Designing an antibody Fv against a Streptomyces tetratricopeptide repeat protein

A tyrosine on a target helix lies at the heart of this binding site, its ring meeting two loops of the antibody's heavy chain. The target is a tetratricopeptide repeat protein from Streptomyces, possibly a single domain of it.

Target sequence: MEWFERARAAEETHDWDTAIDLLDRARDGDRGALYVLVRLLCETGRSEEARRAVLSIAPDDTYAHHILEPHRPPPLGTT

Starting Fv, with heavy (HC) and light (LC) variable domains: VH: QVQLKESGPGILQPSQTLSLTCSFSGFSLPYDGPVMSWIRQPSGKGLEWLAHIFLDDVAYYNPSLKSRLKISKDTSNNQVFLKITSVDTADTATYYCVQDDYDYWGQGTSVTVSS VL: DIVLTQSPGSLAVSLGQRATISCRASESVDEYGRSFMHWYQQKPGQPPKLLIYRASTRASGIPDRFSGSGSRTDFTLTINPVEADDVATYYCQQIDPRGLTFGAGTKLEIK

Structure prediction before any mutation:
């Protein structure tokens, strides 16, 4: 629970040390940390990094992919 | 040791509402069950996905049955529910509660809609 | 919505021979070079059991006579050699956030 508060504070202050901590925890199997990290990256315009993190850490996690759905990249050549 | 246990009415009559409960336990972290499904199988027939619900309460349904289905959950009691309205004999099946990502299946609960 | 078409609906195979089961998706199930297609075995009176995930990776404890292959829309489960314990129904499945789809199943028998 406190990770949501820390992630919100990091977003508002651009404190990416919290994102690194979330990534480390997600790599150790903390799926809650993964979901917070993915939301943080998507909300700050870094959804490509969020997608790479999901595919690297938990490619079969259906909820992580659900979080990514609103942030799908446009078709190639339309950016 | 993760456990999923379905419970339901066993037998009901056409036009009634089928109510199913899945109780789950043994997850190590609150996020280990971020998506839960209901899947059914009539005797001697194939598997049919009905619905799933995510940790954020967003739900998706089998399009062919969507108008009759409602999935919901009670996170504080580790329960997921399914309602099927206006049942008929085609709804006779074994109903499974499933955690989609970790391949955890309940033993199933048998439901018979009497003719 | 993705439709999975399994073939054959049933097959009978002699002990020691090869069984091949096909699953075709109505649209690609691939994302970033990974196929989100899975295979399940179901014996009578039991819930389904995962055999193969992501088209070709065996689940823990599954013997290497089970193998999966394919990508995009065309997938194959191979059992070689077939043993008596393999009498079961086999299902292909895809998963995405919008829902799950199963093939209709393939019943394997020993002839």
């Amino acid at each position: 629970m406190e990770w949501f508060e820390r992630a919100r504070a990091a977003e508002e202050t651009h404190d990416w040390d919290t994102a690194i901590d979330l990534l480390d925890r997600a790599r150790d199997g903390d799926r809650g940390a993964l979901y917070v990290l993915v939301r943080l990256l998507c909300e700050t315009g870094r959804s490509e990094e969020a997608r790479r993190a999901v595919l690297s850490i938990a490619p079969d996690d259906t909820y992580a992919h659900h979080i990514l759905e609103p942030h799908r990249p446009p078709p190639l050549g339309t950016t | 040791q993760v456990q999923l246990k379905e419970s339901g009415p066993g037998i009901l009559q056409p036009s009634q509402t089928l109510s199913l409960t899945c109780s789950f336990s043994g997850f190590s972290l609150p996020y280990d069950g971020p998506v839960m499904s209901w899947i059914r199988q009539p005797s001697g027939k194939g598997l049919e996905w009905l619905a799933h619900i995510f940790l954020d309460d967003v739900a998706y349904y089998n399009p062919s049955l969507k108008s009759r289905l409602k999935i919901s959950k009670d996170t504080s009691n580790n329960q997921v529910f399914l309602k099927i309205t206006s049942v008929d004999t085609a709804d006779t099946a074994t109903y499974y509660c499933v955690q989609d990502d970790y391949d955890y299946w309940g033993q199933g609960t048998s439901v018979t809609v009497s003719s | 919505d993705i439709v999975l078409t399994q073939s054959p609906g049933s097959l009978a195979v002699s002990l020691g021979q090869r069984a091949t089961i096909s699953c075709r998706a109505s649209e690609s199930v691939d994302e970033y070079g990974r196929s989100f297609m899975h295979w399940y075995q179901q014996k009578p009176g039991q819930p389904p059991k995962l055999l193969i995930y992501r088209a070709s990776t065996r689940a823990s404890g599954i013997p290497d006579r089970f193998s999966g292959s394919g990508s995009r829309t065309d997938f194959t489960l191979t059992i070689n050699p077939v043993e008596a314990d393999d009498v079961a129904t086999y299902y292909c499945q895809q998963i995405d956030p919008r829902g799950l789809t199963f093939g209709a199943g393939t019943k394997l028998e020993i002839k």

Numbering runs sequentially along each chain and follows no antibody scheme. Binder residues carry HC or LC, and residues without a prefix belong to the target. Every structure and every effect on binding described here comes from computation, with nothing measured at the bench.

In the starting model, that tyrosine, Y63, is surrounded by HC P34, HC F54, HC L55 and HC D56. Nearby, HC D101 hydrogen-bonds to T62, while salt bridges join HC D56 to R39 and LC R54 to D60. Each trial edits the best design so far, called the reference, and is compared with it.

Trial 1. LC E31D, in CDR-L1, ranks higher than the starting design. The glutamate has no steady partner on the target, whereas the aspartate forms a salt bridge with R72. The charge is the same, so the gain plausibly comes from geometry: a side chain shorter by one methylene holds its carboxylate in a different place, with less freedom to wander. This design becomes the reference.

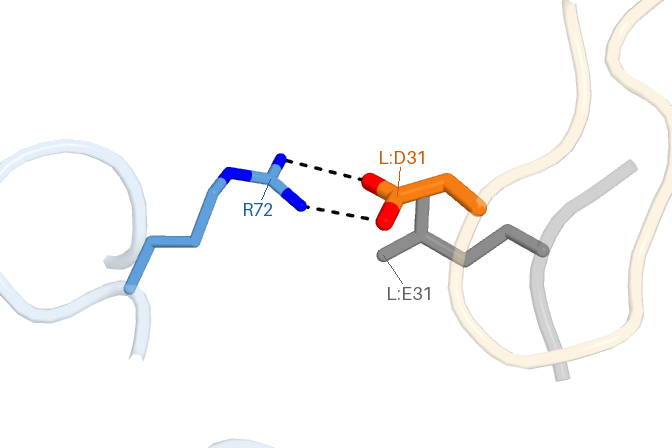
LC E31D beside R72, with the old side chain in gray, the new one in orange and the target in blue. Only one of the repeated predictions is pictured each time, with dashes for its possible hydrogen bonds; the text follows the consensus of the predictions, so the two can differ.

Trial 2. HC Y31S, in CDR-H1, is predicted to be deleterious and is not kept. The tyrosine rests against W3 and G32, but the serine only grazes R31. In this pose, the lost aromatic packing seems to outweigh a salt bridge gained between LC D31 and R51.

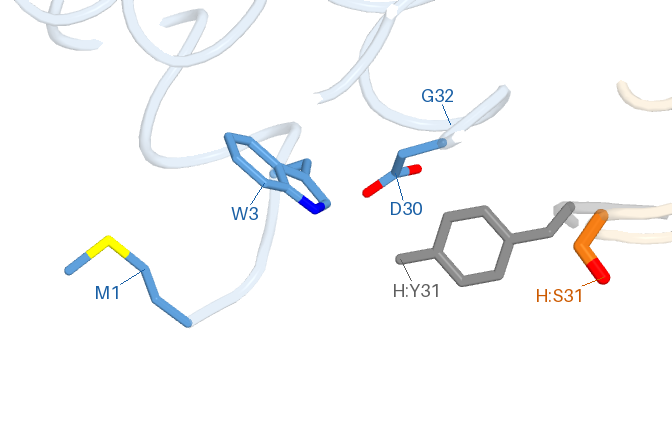
HC Y31S with target residues M1, W3, D30 and G32.

Trial 3. With HC D101Q, in CDR-H3, the Fv is expected to be a much weaker binder. The aspartate lies against D61 and T62 and hydrogen-bonds to both the side chain and backbone of T62. The variant cannot be placed reliably on the target. Glutamine removes the repulsion from D61, but here that relief probably fails to pay for disturbing the T62 bonds.

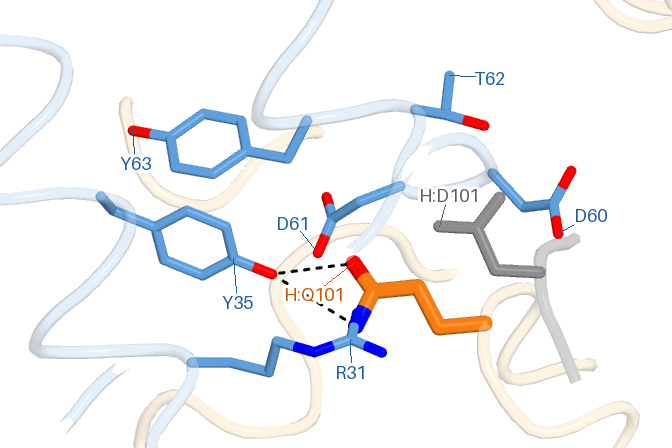
HC D101Q among R31, Y35, D61 and T62.

Trial 4. HC P30Y, in CDR-H1, ranks far lower. The proline only brushes M1 and W3, and the variant has no dependable pose, so contacts do not explain the loss. Proline restricts the backbone and may help to shape the loop.

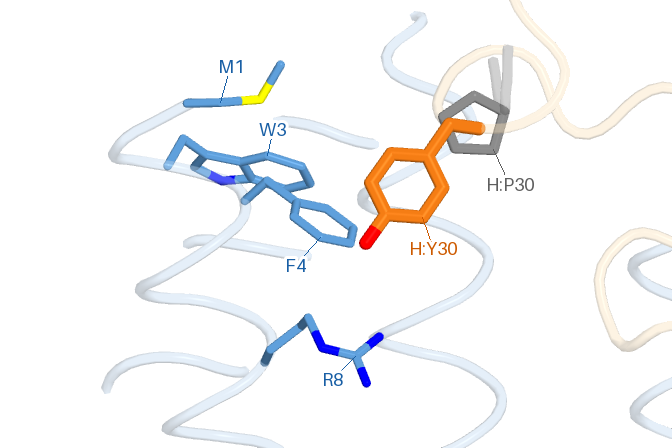
HC P30Y near M1, W3, F4 and R8.

Trial 5. HC F54L, in CDR-H2, is predicted to destabilize the complex severely. The phenylalanine ring spans T62, Y63 and H66, and without it the binding mode becomes uncertain. Leucine is also hydrophobic, but presumably lacks the broad, flat face needed to cover this stretch of helix.

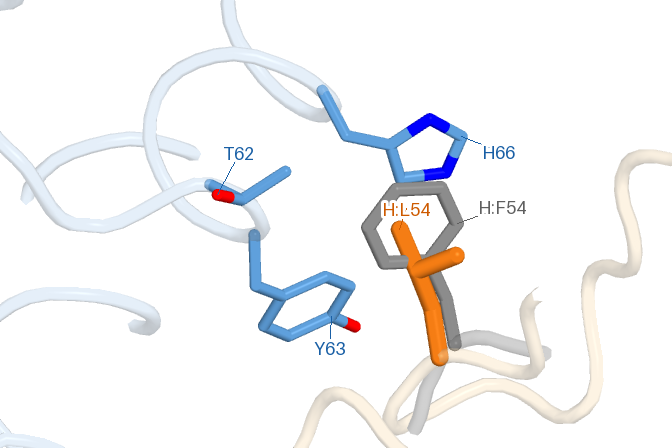
HC F54L laid onto the reference pose, with T62, Y63 and H66.

Trial 6. HC V35L + HC D56Q + LC D31E + LC Y32R, spread over CDR-H1, CDR-H2 and CDR-L1, ranks far below the reference. Before editing, HC V35 lightly touches T62, and HC D56 engages R39, Y63 and H66. LC D31 pairs with R72, while LC Y32 lies along R51 and L55 and hydrogen-bonds to the former. No reliable pose emerges afterward. Removing a charge opposite R39 or placing an arginine beside R51 could each do harm, but the blame cannot be divided.

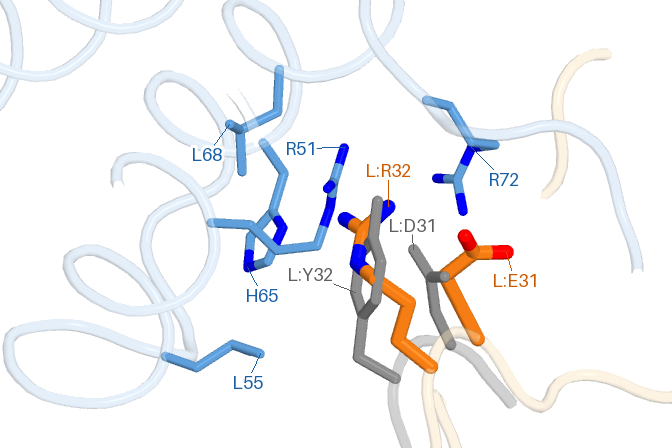
LC Y32R + LC D31E laid onto the reference pose, with R51, L55 and R72.

Trial 7. HC P30V is predicted to be strongly deleterious. Proline's faint contact with M1 and W3 gives way to an uncertain pose. Since compact valine and bulky tyrosine both fare badly, loss of the backbone constraint is a likelier cause than size.

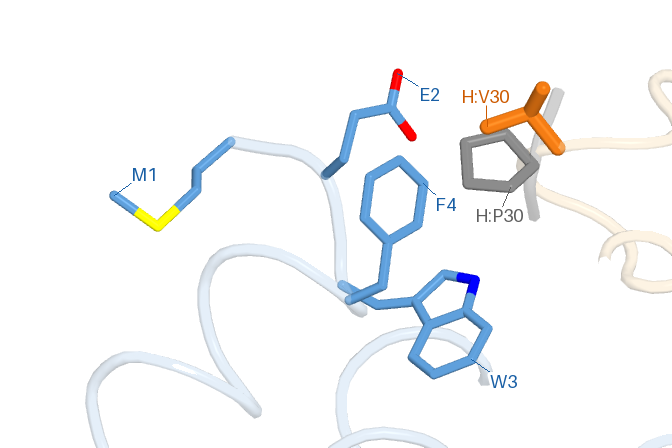
HC P30V beside M1, E2, W3 and F4.

Trial 8. HC D101H ranks lower. Histidine lies against R31 and D61 and hydrogen-bonds to both, replacing the aspartate's bonds to T62. Although it also ends the close approach of two acids, the new contacts appear to be worth less than the old ones in this setting.

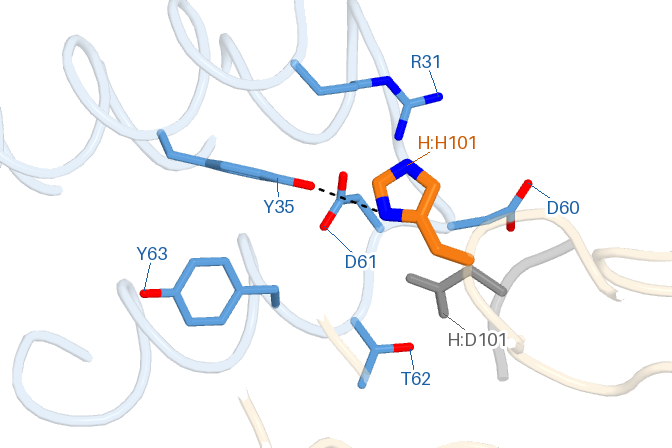
HC D101H with R31, D61, T62 and Y63.

Trial 9. LC R54L, in CDR-L2, is expected to give a far weaker binder. The arginine rests on D60 and forms a salt bridge with it, and the leucine variant finds no trustworthy placement. A hydrocarbon side chain offers this acidic loop neither charge nor hydrogen bonds, which likely accounts for the loss.

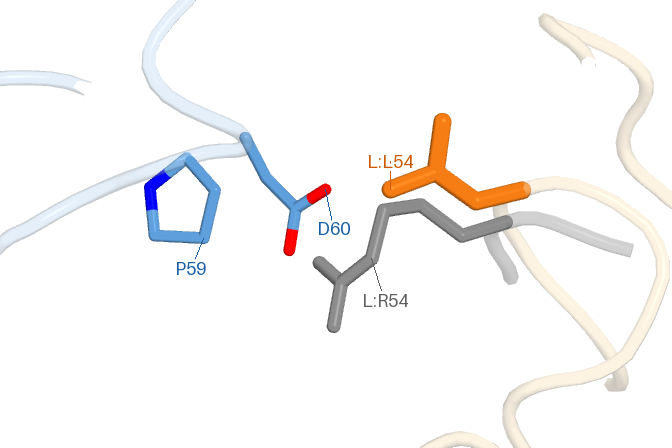
LC R54L laid onto the reference pose, next to P59 and D60.

Trial 10. HC Y31D is predicted to destabilize the complex greatly. It removes the ring that meets W3 and G32, leaving the pose unresolved. The penalty exceeds that of serine, perhaps because aspartate also brings negative charge near D30.

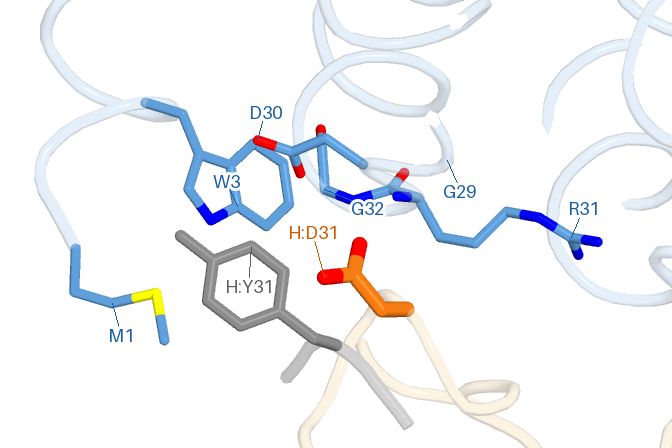
HC Y31D laid onto the reference pose, with W3, D30, R31 and G32.

Trial 11. HC L55V, in CDR-H2, ranks below the reference. Leucine reaches both W3 and Y63, while the valine's contacts cannot be assigned with confidence. Its shorter, beta-branched side chain may fall short of these rings.

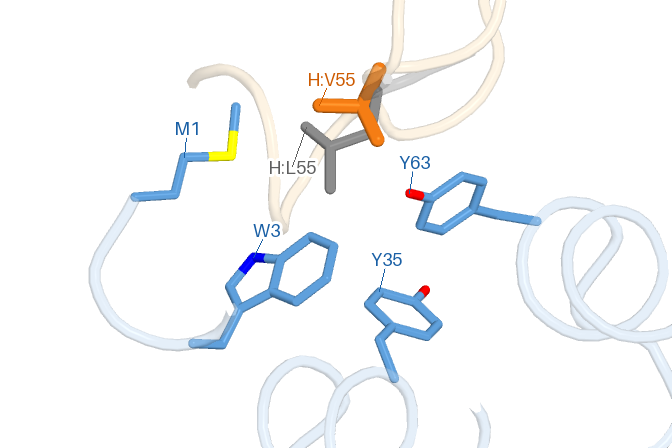
HC L55V among M1, W3, Y35 and Y63.

Trial 12. HC D56N is predicted to be highly deleterious. The aspartate forms a salt bridge with R39, leans on Y63 and hydrogen-bonds to H66, and the variant yields no convincing pose. Asparagine keeps almost the same shape, so the charge or hydrogen-bonding pattern of the carboxylate is probably what matters.

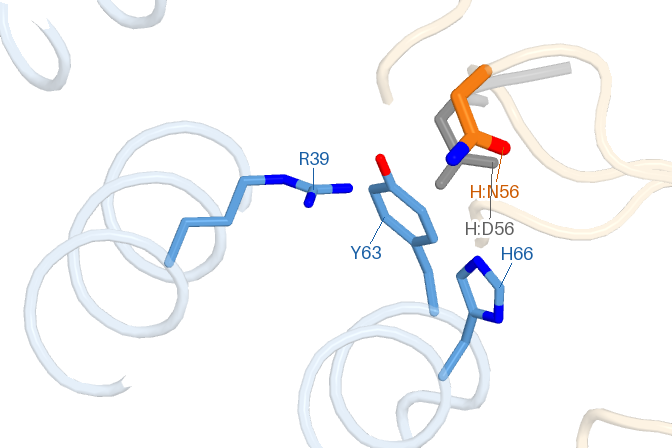
HC D56N laid onto the reference pose, with R39, Y63 and H66.

Trial 13. The HC D101R variant is expected to be a weaker binder. Arginine could in principle pair with D60 or D61, but no reliable pose supports this. As with the other single edits here, giving up the aspartate's bonds to T62 is a plausible cost. The reference still carries only LC E31D.

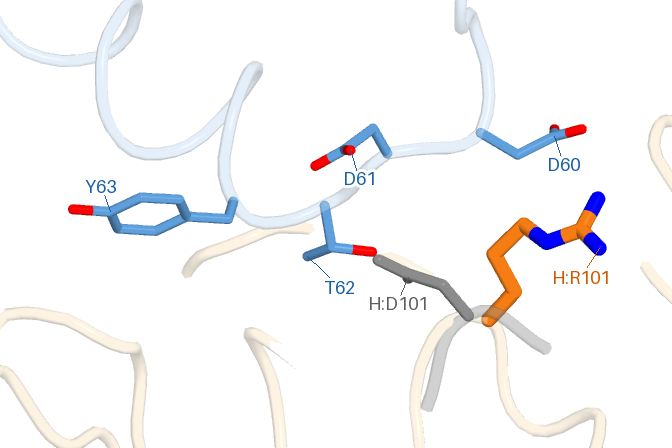
HC D101R facing D60, D61, T62 and Y63.

Trial 14. HC P34A + HC D101Q + HC Y102R + LC F36I, in CDR-H1, CDR-H3 and CDR-L1, is predicted to stabilize the complex, and all four edits enter the reference. The Fv shifts on the target. HC A34 keeps the proline's contacts with Y35 and Y63, and HC Q101 hydrogen-bonds to Y35 instead of T62. HC R102 exchanges the tyrosine's hydrogen bond to R31 for a normally unfavorable approach of like charges. LC I36 settles against D60, where phenylalanine only skims P59, D60 and H65. Elsewhere, HC V35 gains contact with Y63 and LC H38 with D60, while LC R34 loses its bond to the L55 backbone and LC R54 its salt bridge to D60. No one edit can take the credit. HC D101Q ranks far lower alone, so its companions apparently allow an arrangement that accommodates it.

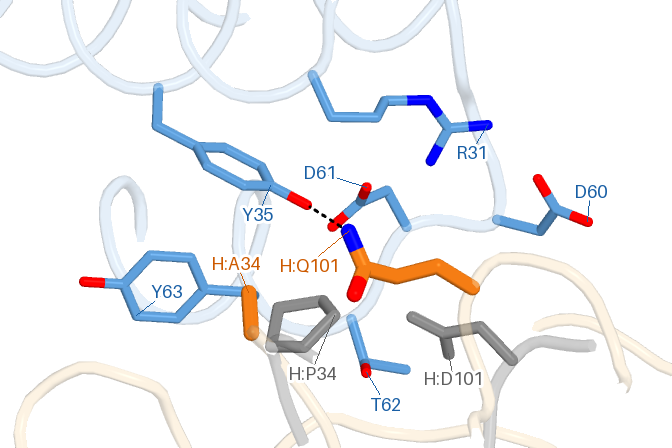
HC D101Q + HC P34A with Y35, D61, T62 and Y63.

Trial 15. LC D96L, in CDR-L3, is predicted to be neutral and is not carried forward. Either side chain makes only glancing contact with T62. The pose nevertheless moves: LC R54 regains its salt bridge with D60 but nears the like-charged R31, LC Y32 loses its contacts with E48 and R51, and LC P97 leaves H66. These changes may roughly cancel.

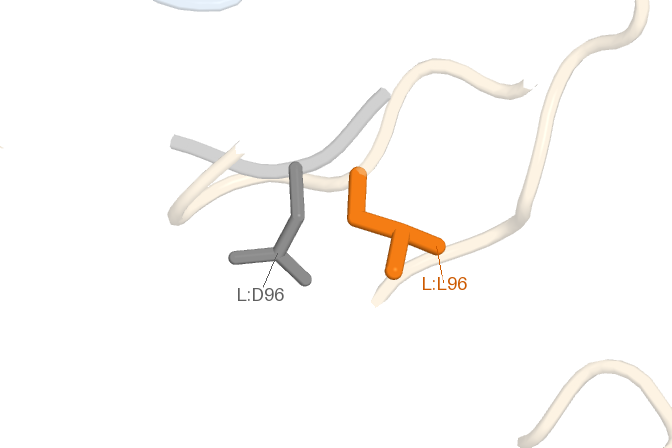
LC D96L, with no target residue near enough to draw.

Trial 16. HC Y31T + HC D56Y + LC Y32F + LC I36T ranks much lower. In the reference, HC Y31 meets G32 and Y35, HC D56 bonds to R39 and H66, and LC I36 touches D60. LC Y32 hydrogen-bonds to E48 and lies against R51 and P73. The variant's placement is uncertain. Loss of the HC D56 carboxylate is a reasonable suspect, given trial 12, but it is not isolated here.

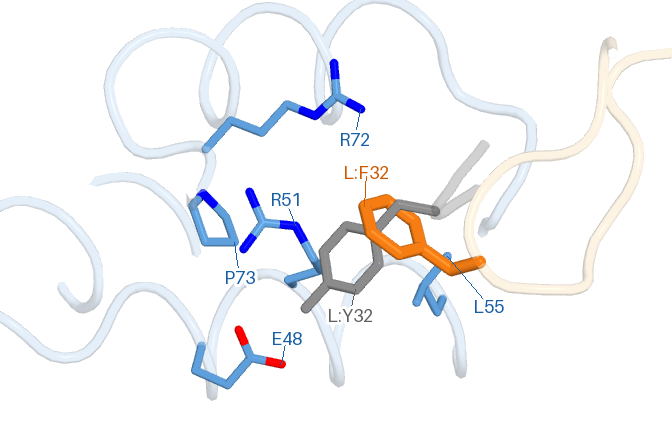
LC Y32F laid onto the reference pose, with E48, R51 and P73.

Trial 17. HC Y31S, the edit of trial 2 applied to the current reference, is predicted to be beneficial and is kept. The tyrosine's packing against G32 and Y35 gives way to a hydrogen bond between the backbones of HC S31 and R31. As the pose shifts, HC P30 takes over that packing and forms its own main-chain bond with G32. HC L55 leaves Y63, and the bonds from HC Q101 to Y35 and from LC Y32 to E48 disappear. A small side chain seems to let the backbones meet, an advantage seen only after the edits of trial 14.

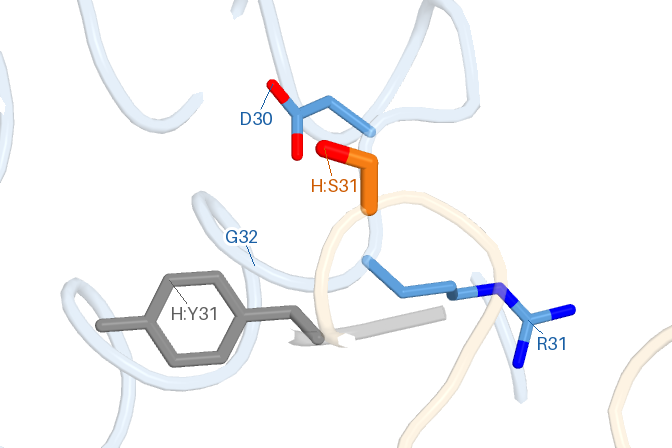
HC Y31S with D30, R31 and G32, the previous binder laid onto the new pose.

The best design is that of trial 17, carrying HC Y31S + HC P34A + HC D101Q + HC Y102R + LC E31D + LC F36I. It ranks far higher than the start, and its interface is predicted with moderate confidence.

Final Fv: VH: QVQLKESGPGILQPSQTLSLTCSFSGFSLPSDGAVMSWIRQPSGKGLEWLAHIFLDDVAYYNPSLKSRLKISKDTSNNQVFLKITSVDTADTATYYCVQDQRDYWGQGTSVTVSS VL: DIVLTQSPGSLAVSLGQRATISCRASESVDDYGRSIMHWYQQKPGQPPKLLIYRASTRASGIPDRFSGSGSRTDFTLTINPVEADDVATYYCQQIDPRGLTFGAGTKLEIK

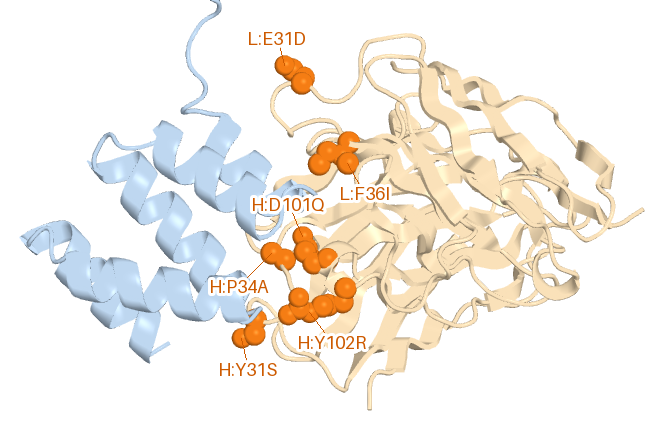
The final complex, with the target in pale blue, the binder in pale orange and side chains that differ from the start as orange spheres.

The predictions favor a binder centered on T62, Y63 and H66, with an aromatic ring at HC 54 and aspartate at HC 56, supported by the small nonpolar HC A34, HC V35 and HC V58. Along R31, G32 and Y35, they favor proline at HC 30 and, in the shifted pose, serine at HC 31. Glutamine at HC 101 ends up hydrogen-bonded to D61 and arginine at HC 102 to the G29 backbone, but both are supported only as a set with HC A34 and LC I36.

On the light chain, LC I36, LC H38 and LC R54 cover the loop at P59 and D60, LC R34 pairs with E69, and LC P97 meets H65 and H66. Aspartate is preferred to glutamate at LC 31, although its bridge to R72 is absent from the final model.

The predictions argue against replacing HC P30, shrinking HC F54 or HC L55, neutralizing HC D56 or LC R54, and placing an acid at HC 31. Most of these preferences come from the earlier pose, and as HC 31 and HC 101 show, the side chain this target favors at one position can depend on the rest of the interface.